A nanobody against a phage protein from an Omnitrophica bacterium

An isoleucine lies just past the end of a strand in a phage protein from an Omnitrophica bacterium, offering a binder both a hydrophobic side chain to pack against and a backbone to hydrogen bond with. A nanobody of 116 residues is modelled against this site. All structures and binding effects described here are computed, and none is measured.

Target sequence: MGIRKIINKFSVGKQKNAFYAVVKCSDCGEEVRVRIESSSDFQAEYDKNNPEHCYTIKKEIIGKNCYNLMKISLALTREARLLFADTQDCEFIAFKRETEHAT

Starting nanobody: EVQLVESGGGQVETGGSLRLSCQASGSVSSIELIAWFRQRPGKEREFVATIDASSGTTTYGSSVKGRFTISRDNAKSTVYLQMNSLKPEDTAVYYCYAQTESGSSWGQGTQVTVSS

Numbering runs sequentially along each chain and follows no antibody scheme. The isoleucine is target I62. In the starting nanobody, L33 of CDR1 and framework F37 rest against it, while Y97 and Q99 of CDR3 both touch it and hydrogen bond to its backbone. Binder F47, T50 and T59 gather around target Y67. Binder E101, S102, S104 and W106 run along the target strands that carry R35, K59 and E60. Each design is made from, and compared with, the best one so far, called the working design.

The first design carries Y97W, and computed binding goes down sharply. The CDR3 tyrosine lies against target I62 and hydrogen bonds to its backbone, whereas the tryptophan variant cannot be placed reliably. The larger ring, which lacks the hydroxyl, probably cannot reproduce that fit.

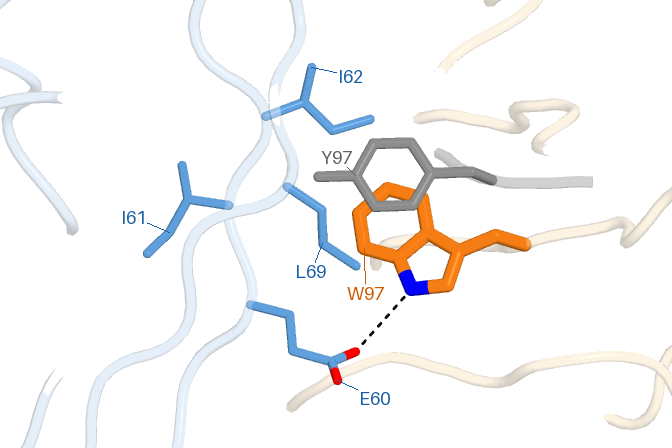
Y97W is shown near target E60, I61, I62 and L69, with the old side chain in gray, the new one in orange and target residues in blue. Throughout, dashed lines are the polar contacts of just the one model drawn; the text follows the consensus of the predictions, so the two can differ.

With E32D+L33I+T59V, computed binding goes up. In CDR1, E32 only grazes target K64, but the shorter D32 forms a salt bridge with it. Binder I33 keeps the packing on target I62 and K64, and V59 in CDR2 keeps that on target Y67. The charge pair and the nonpolar valine may both help, though their effects are not separated. This becomes the working design.

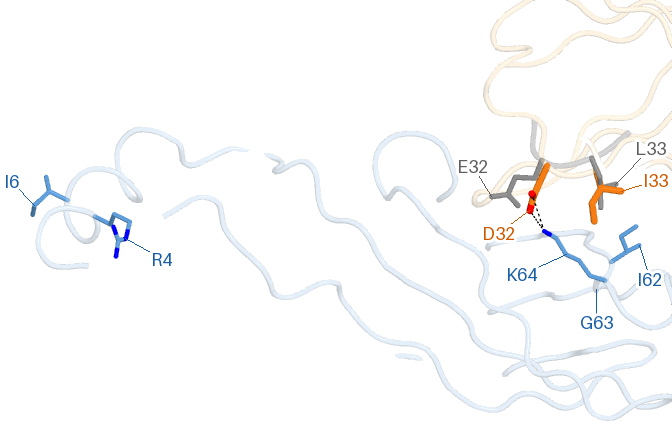
L33I and E32D are shown beside target I62, G63 and K64.

I33P+D52E sends computed binding far down. Binder I33 sits against target I62 and K64, while D52 in CDR2 hardly reaches that lysine. The variant has no dependable placement, perhaps because proline distorts the backbone where CDR1 meets the target loop.

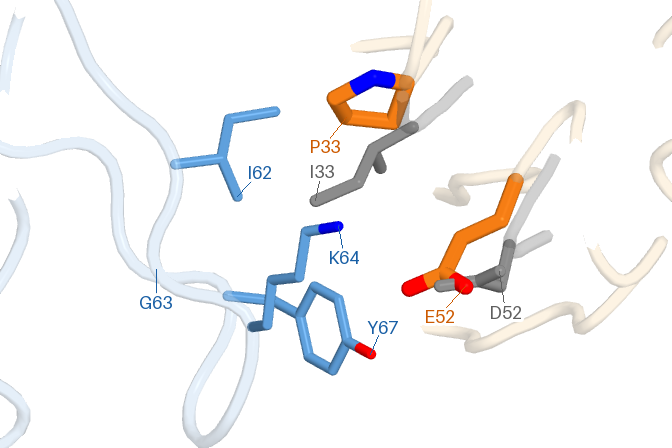
I33P and D52E appear with target I62, K64 and Y67.

For V59R+Y97M+G103D, computed binding goes down. Binder R59 stays on target Y67 and adds a hydrogen bond to the backbone of target N65. M97 still touches target I62 but loses the bond to its backbone. In CDR3, D103 gains a salt bridge with target K59 while approaching the like charge of target D41. The lost bond and the repulsion plausibly outweigh the gains.

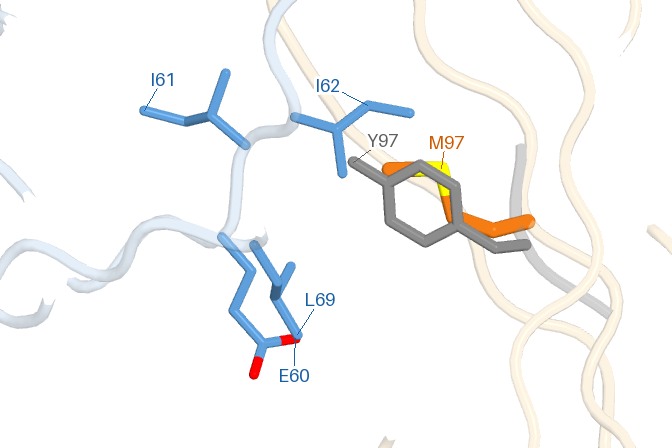
Y97M is drawn with target E60, I61, I62 and L69.

The CDR3 pair Q99E+S104A lowers computed binding steeply. Q99 and S104 hydrogen bond to the backbone of target I62 and E60, respectively, and no trustworthy complex emerges without them. Charged glutamate lacks the amide's donor group and alanine lacks the hydroxyl, so either mutation could remove an anchor.

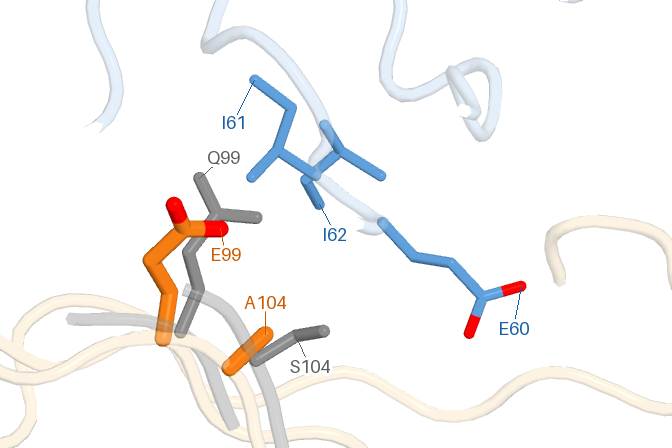
Q99E and S104A are laid onto the earlier design's pose beside target E60, I61 and I62.

When the design carries I33Y+E101S, computed binding falls a long way. I33 packs against target I62 and K64, and E101 pairs its backbone with that of target R35. The new arrangement is uncertain, but tyrosine may crowd the target loop, and serine gives up a negative charge near the arginine.

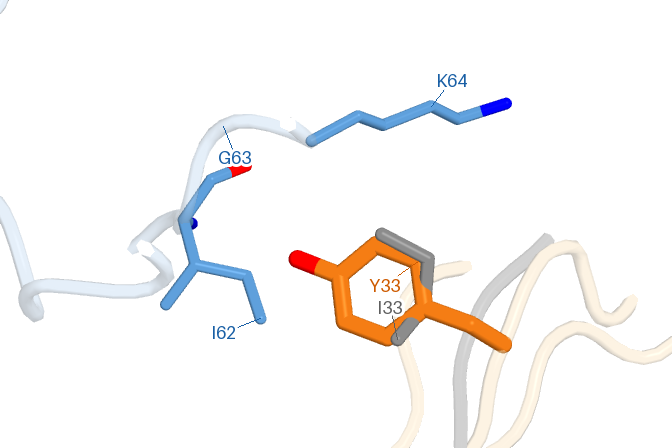
I33Y is overlaid on the earlier design's pose near target I62, G63 and K64.

D32E+S102Y raises computed binding. Restoring E32 gives up the salt bridge with target K64. In CDR3, however, Y102 keeps the serine's contact with target R35 and its backbone hydrogen bond to target K59, and extends to target E37. Binder E101 also gains a salt bridge with target R35. Broader coverage of this strand seems to outweigh the lost charge pair, and both mutations enter the working design.

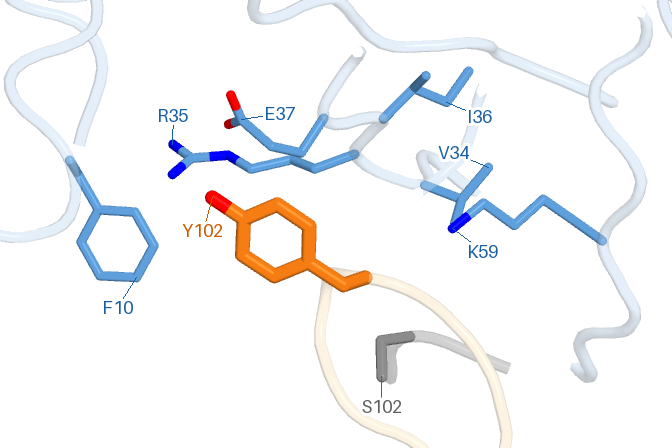
S102Y is shown with target R35, I36, E37 and K59.

With E101G+G103K, computed binding goes down greatly. E101 holds target R35 through backbone pairing, packing and charge, while G103 only brushes target V34, E60 and I61. The variant finds no convincing position. Glycine at 101 may loosen CDR3, and lysine at 103 would bring bulk and positive charge near target K59.

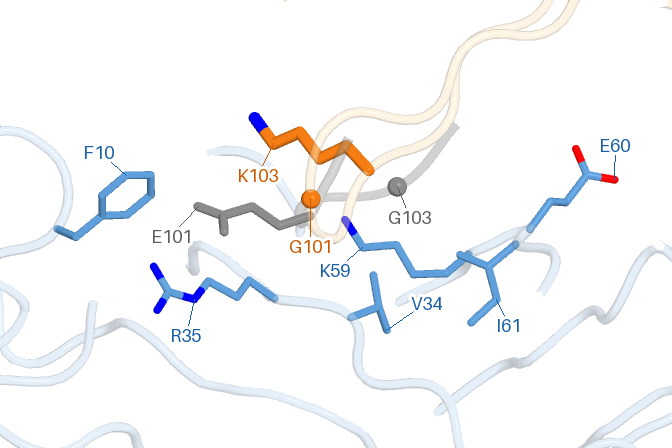
E101G and G103K are laid onto the earlier design's pose near target V34, R35, K59 and E60.

T50P+S104P brings a large drop in computed binding. T50 in CDR2 contacts target Y67, and S104 bonds to the backbone of target E60. The model leaves the new contacts unresolved. Proline has neither a hydroxyl nor a backbone NH and restricts the chain, which could disturb either site.

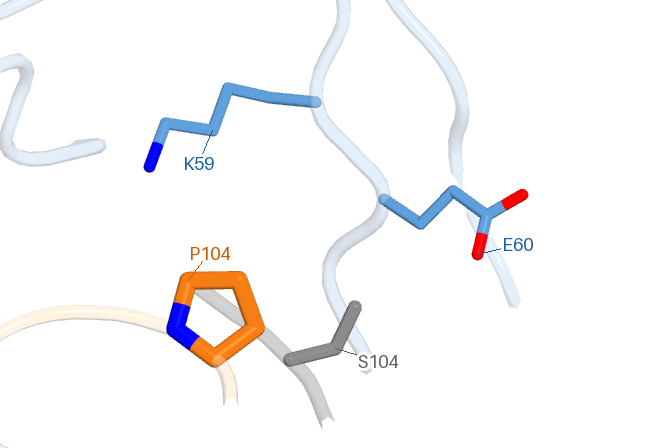
S104P appears beside target K59 and E60.

The reversion Y102S takes computed binding down. Serine retains the contact with target R35 and the backbone hydrogen bond to target K59, but no longer reaches target E37. Because this mutation stands alone, it shows that the tyrosine itself contributes to predicted binding, probably by covering more of the strand.

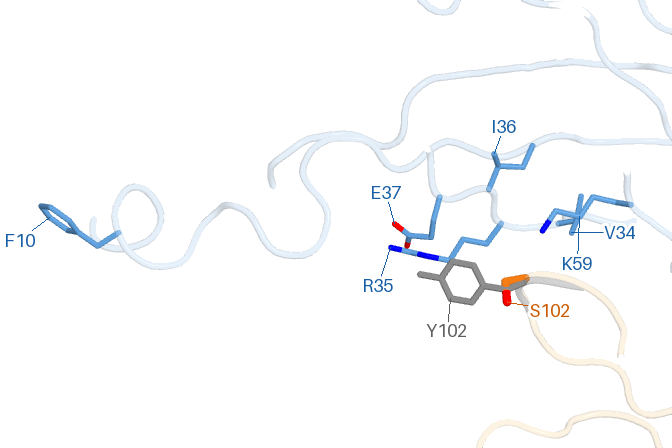
Y102S is drawn with target R35, I36, E37 and K59.

Under E101I+G103N, computed binding drops heavily. I101 scarcely meets target R35, losing the glutamate's salt bridge, backbone pairing and close packing. N103 adds a hydrogen bond to target K59, which appears to be poor compensation for releasing the arginine.

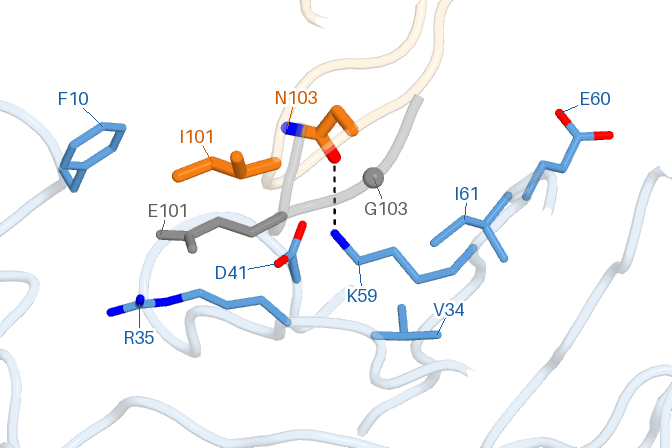
E101I and G103N are shown among target R35, D41, K59 and E60.

E101D+Y102L moves computed binding far down. L102 touches the same target residues as the tyrosine. D101 keeps the salt bridge with target R35 but loses the packing and backbone pairing. This suggests that charge alone is insufficient at 101, although the missing ring at 102 may share the cost.

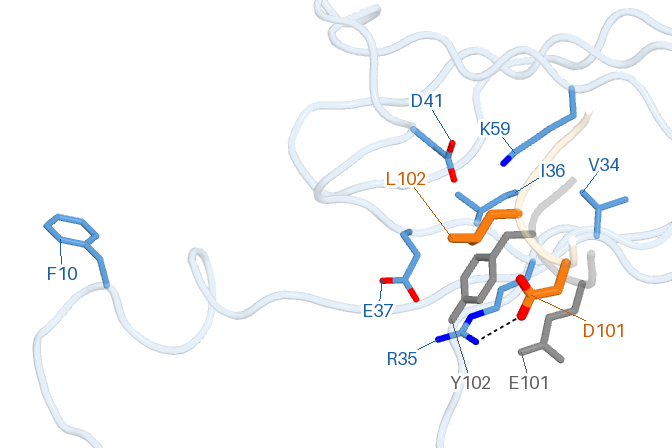
E101D and Y102L appear with target R35, E37 and K59.

In the design with I33V+Y102F, computed binding goes down markedly. I33 lies on target I62 and K64, and Y102 on target R35 and E37. The mutations remove only a methylene and a hydroxyl, yet no reliable complex results. The contacts do not explain so large an effect.

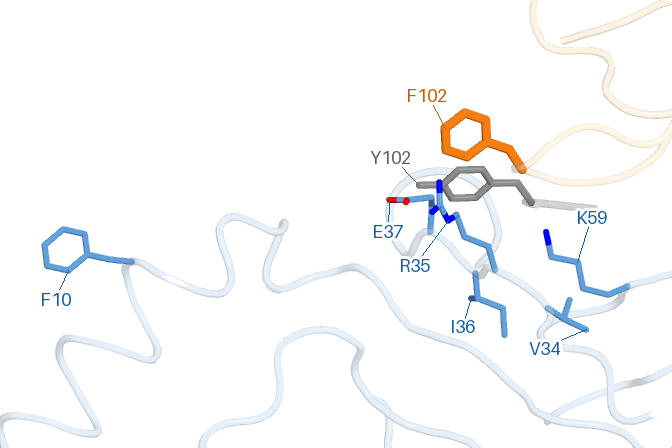
Y102F is shown beside target R35, I36, E37 and K59.

Y102M+G103Y cuts computed binding severely. M102 preserves the tyrosine's contacts, while Y103 makes no lasting contact with the target. Elsewhere, binder Y97 loses its hydrogen bond to the backbone of target I62, and E101 its backbone pairing with target R35. CDR3 may be shifting to accommodate a ring in place of glycine.

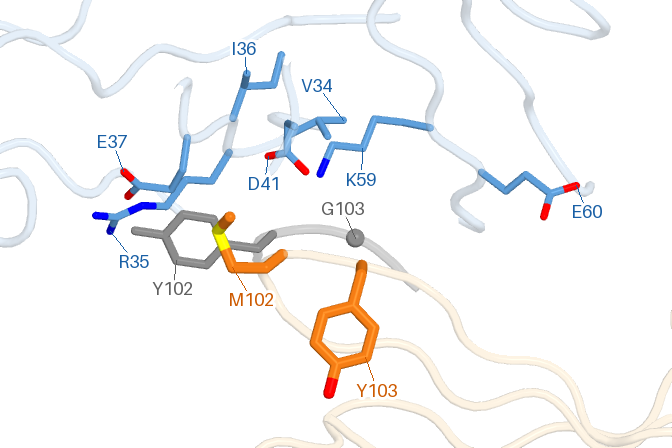
Y102M and G103Y are drawn with target R35, E37, D41 and K59.

With S29D+Y97F+S104T, computed binding goes down by a wide margin. S29 in CDR1 has no stable target contact, whereas Y97 and S104 both bond to the target backbone. The variant's placement is doubtful. Phenylalanine's missing hydroxyl is a plausible cause, as is threonine's added methyl, but no mutation is isolated.

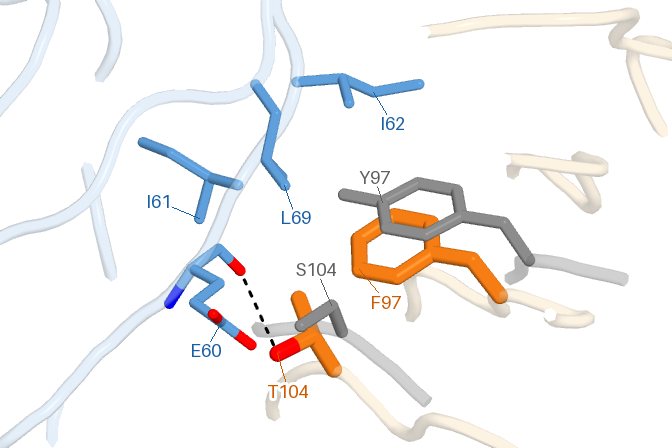
Y97F and S104T appear near target E60, I61, I62 and L69.

G103D+S104I produces a steep fall in computed binding. The original glycine and serine lie along target E60, with the serine bonded to its backbone, and their replacements yield no credible arrangement. Isoleucine has no side-chain donor, and both larger residues may crowd the strand.

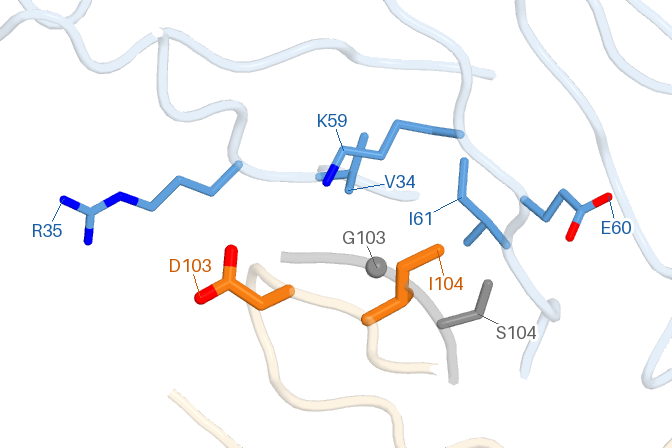
G103D and S104I are shown with target V34, K59, E60 and I61.

With Y102W alone, computed binding goes up. Tryptophan keeps the tyrosine's packing on target R35 and E37 and its backbone hydrogen bond to target K59, and also reaches target A18 and I36. The broader indole ring probably buries more nonpolar surface across these strands. The working design takes on this mutation.

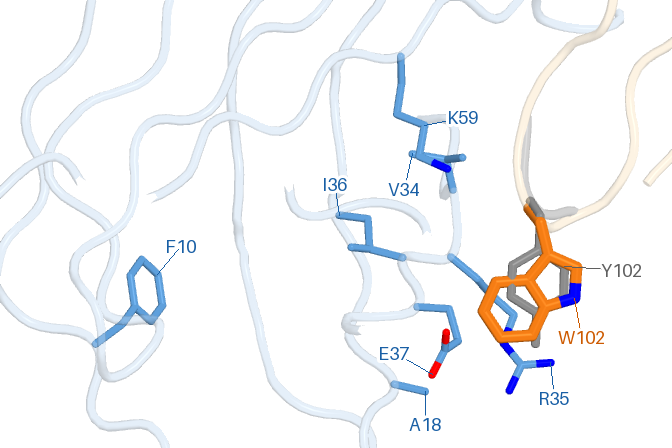
Y102W is drawn with target A18, R35, I36, E37 and K59.

S104Y drives computed binding sharply down. The serine hydrogen bonds to the backbone of target E60, while the tyrosine variant cannot be positioned with confidence. Tyrosine also has a hydroxyl, but its ring likely holds that group too far out to make the same bond.

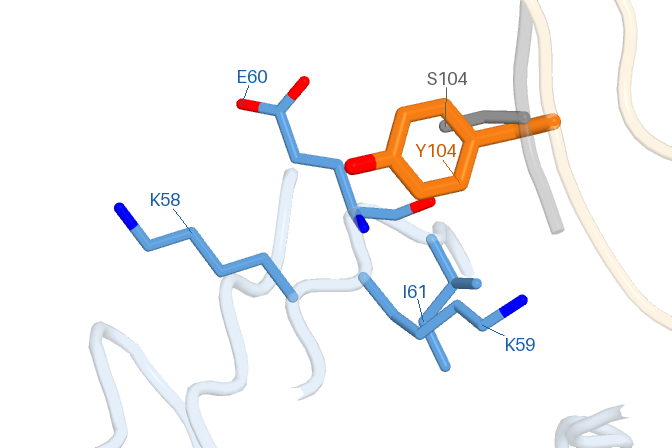
S104Y is overlaid on the earlier design's pose beside target K58, K59, E60 and I61.

The best design overall is L33I+T59V+S102W relative to the start, with position 32 back at its original glutamate. Its computed binding is far above that of the starting nanobody, and its interface is predicted with confidence.

Final nanobody: EVQLVESGGGQVETGGSLRLSCQASGSVSSIEIIAWFRQRPGKEREFVATIDASSGTTVYGSSVKGRFTISRDNAKSTVYLQMNSLKPEDTAVYYCYAQTEWGSSWGQGTQVTVSS

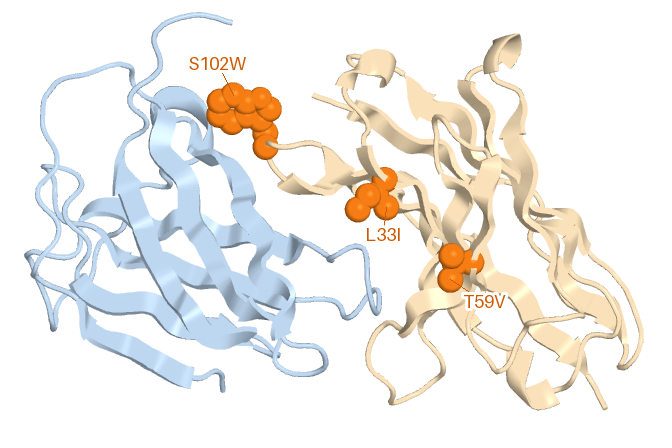
The whole final complex is shown with the target in pale blue, the binder in pale orange and the side chains that differ from the start as orange spheres.

The predictions favor a binder that surrounds target I62 and hydrogen bonds to the backbone at and near it. Binder I33 and F37 supply nonpolar packing, Y97 and Q99 combine packing with hydrogen bonds, and a small serine at 104 meets the backbone of target E60. Binder W106 bonds to that glutamate and rests on target L69, while binder F47, T50 and V59 cover target Y67. Framework E44 hydrogen bonds to target Q88 near the like charge of target D89, a contact no design tests.

Along the strand bearing target R35, the predictions favor glutamate at binder position 101, a large aromatic at 102 and glycine at 103. Position 102 gives the clearest evidence, with single mutations placing tryptophan above tyrosine and tyrosine above serine. Single mutations also argue against tryptophan at 97 and tyrosine at 104. Combined mutations argue, less directly, against prolines at the interface, side chains at 103, and replacing Q99 or E101. Designs that gain a polar contact while giving up an existing hydrogen bond to the target backbone lose computed binding, so the favored approach is to preserve those bonds and widen the packing beside them.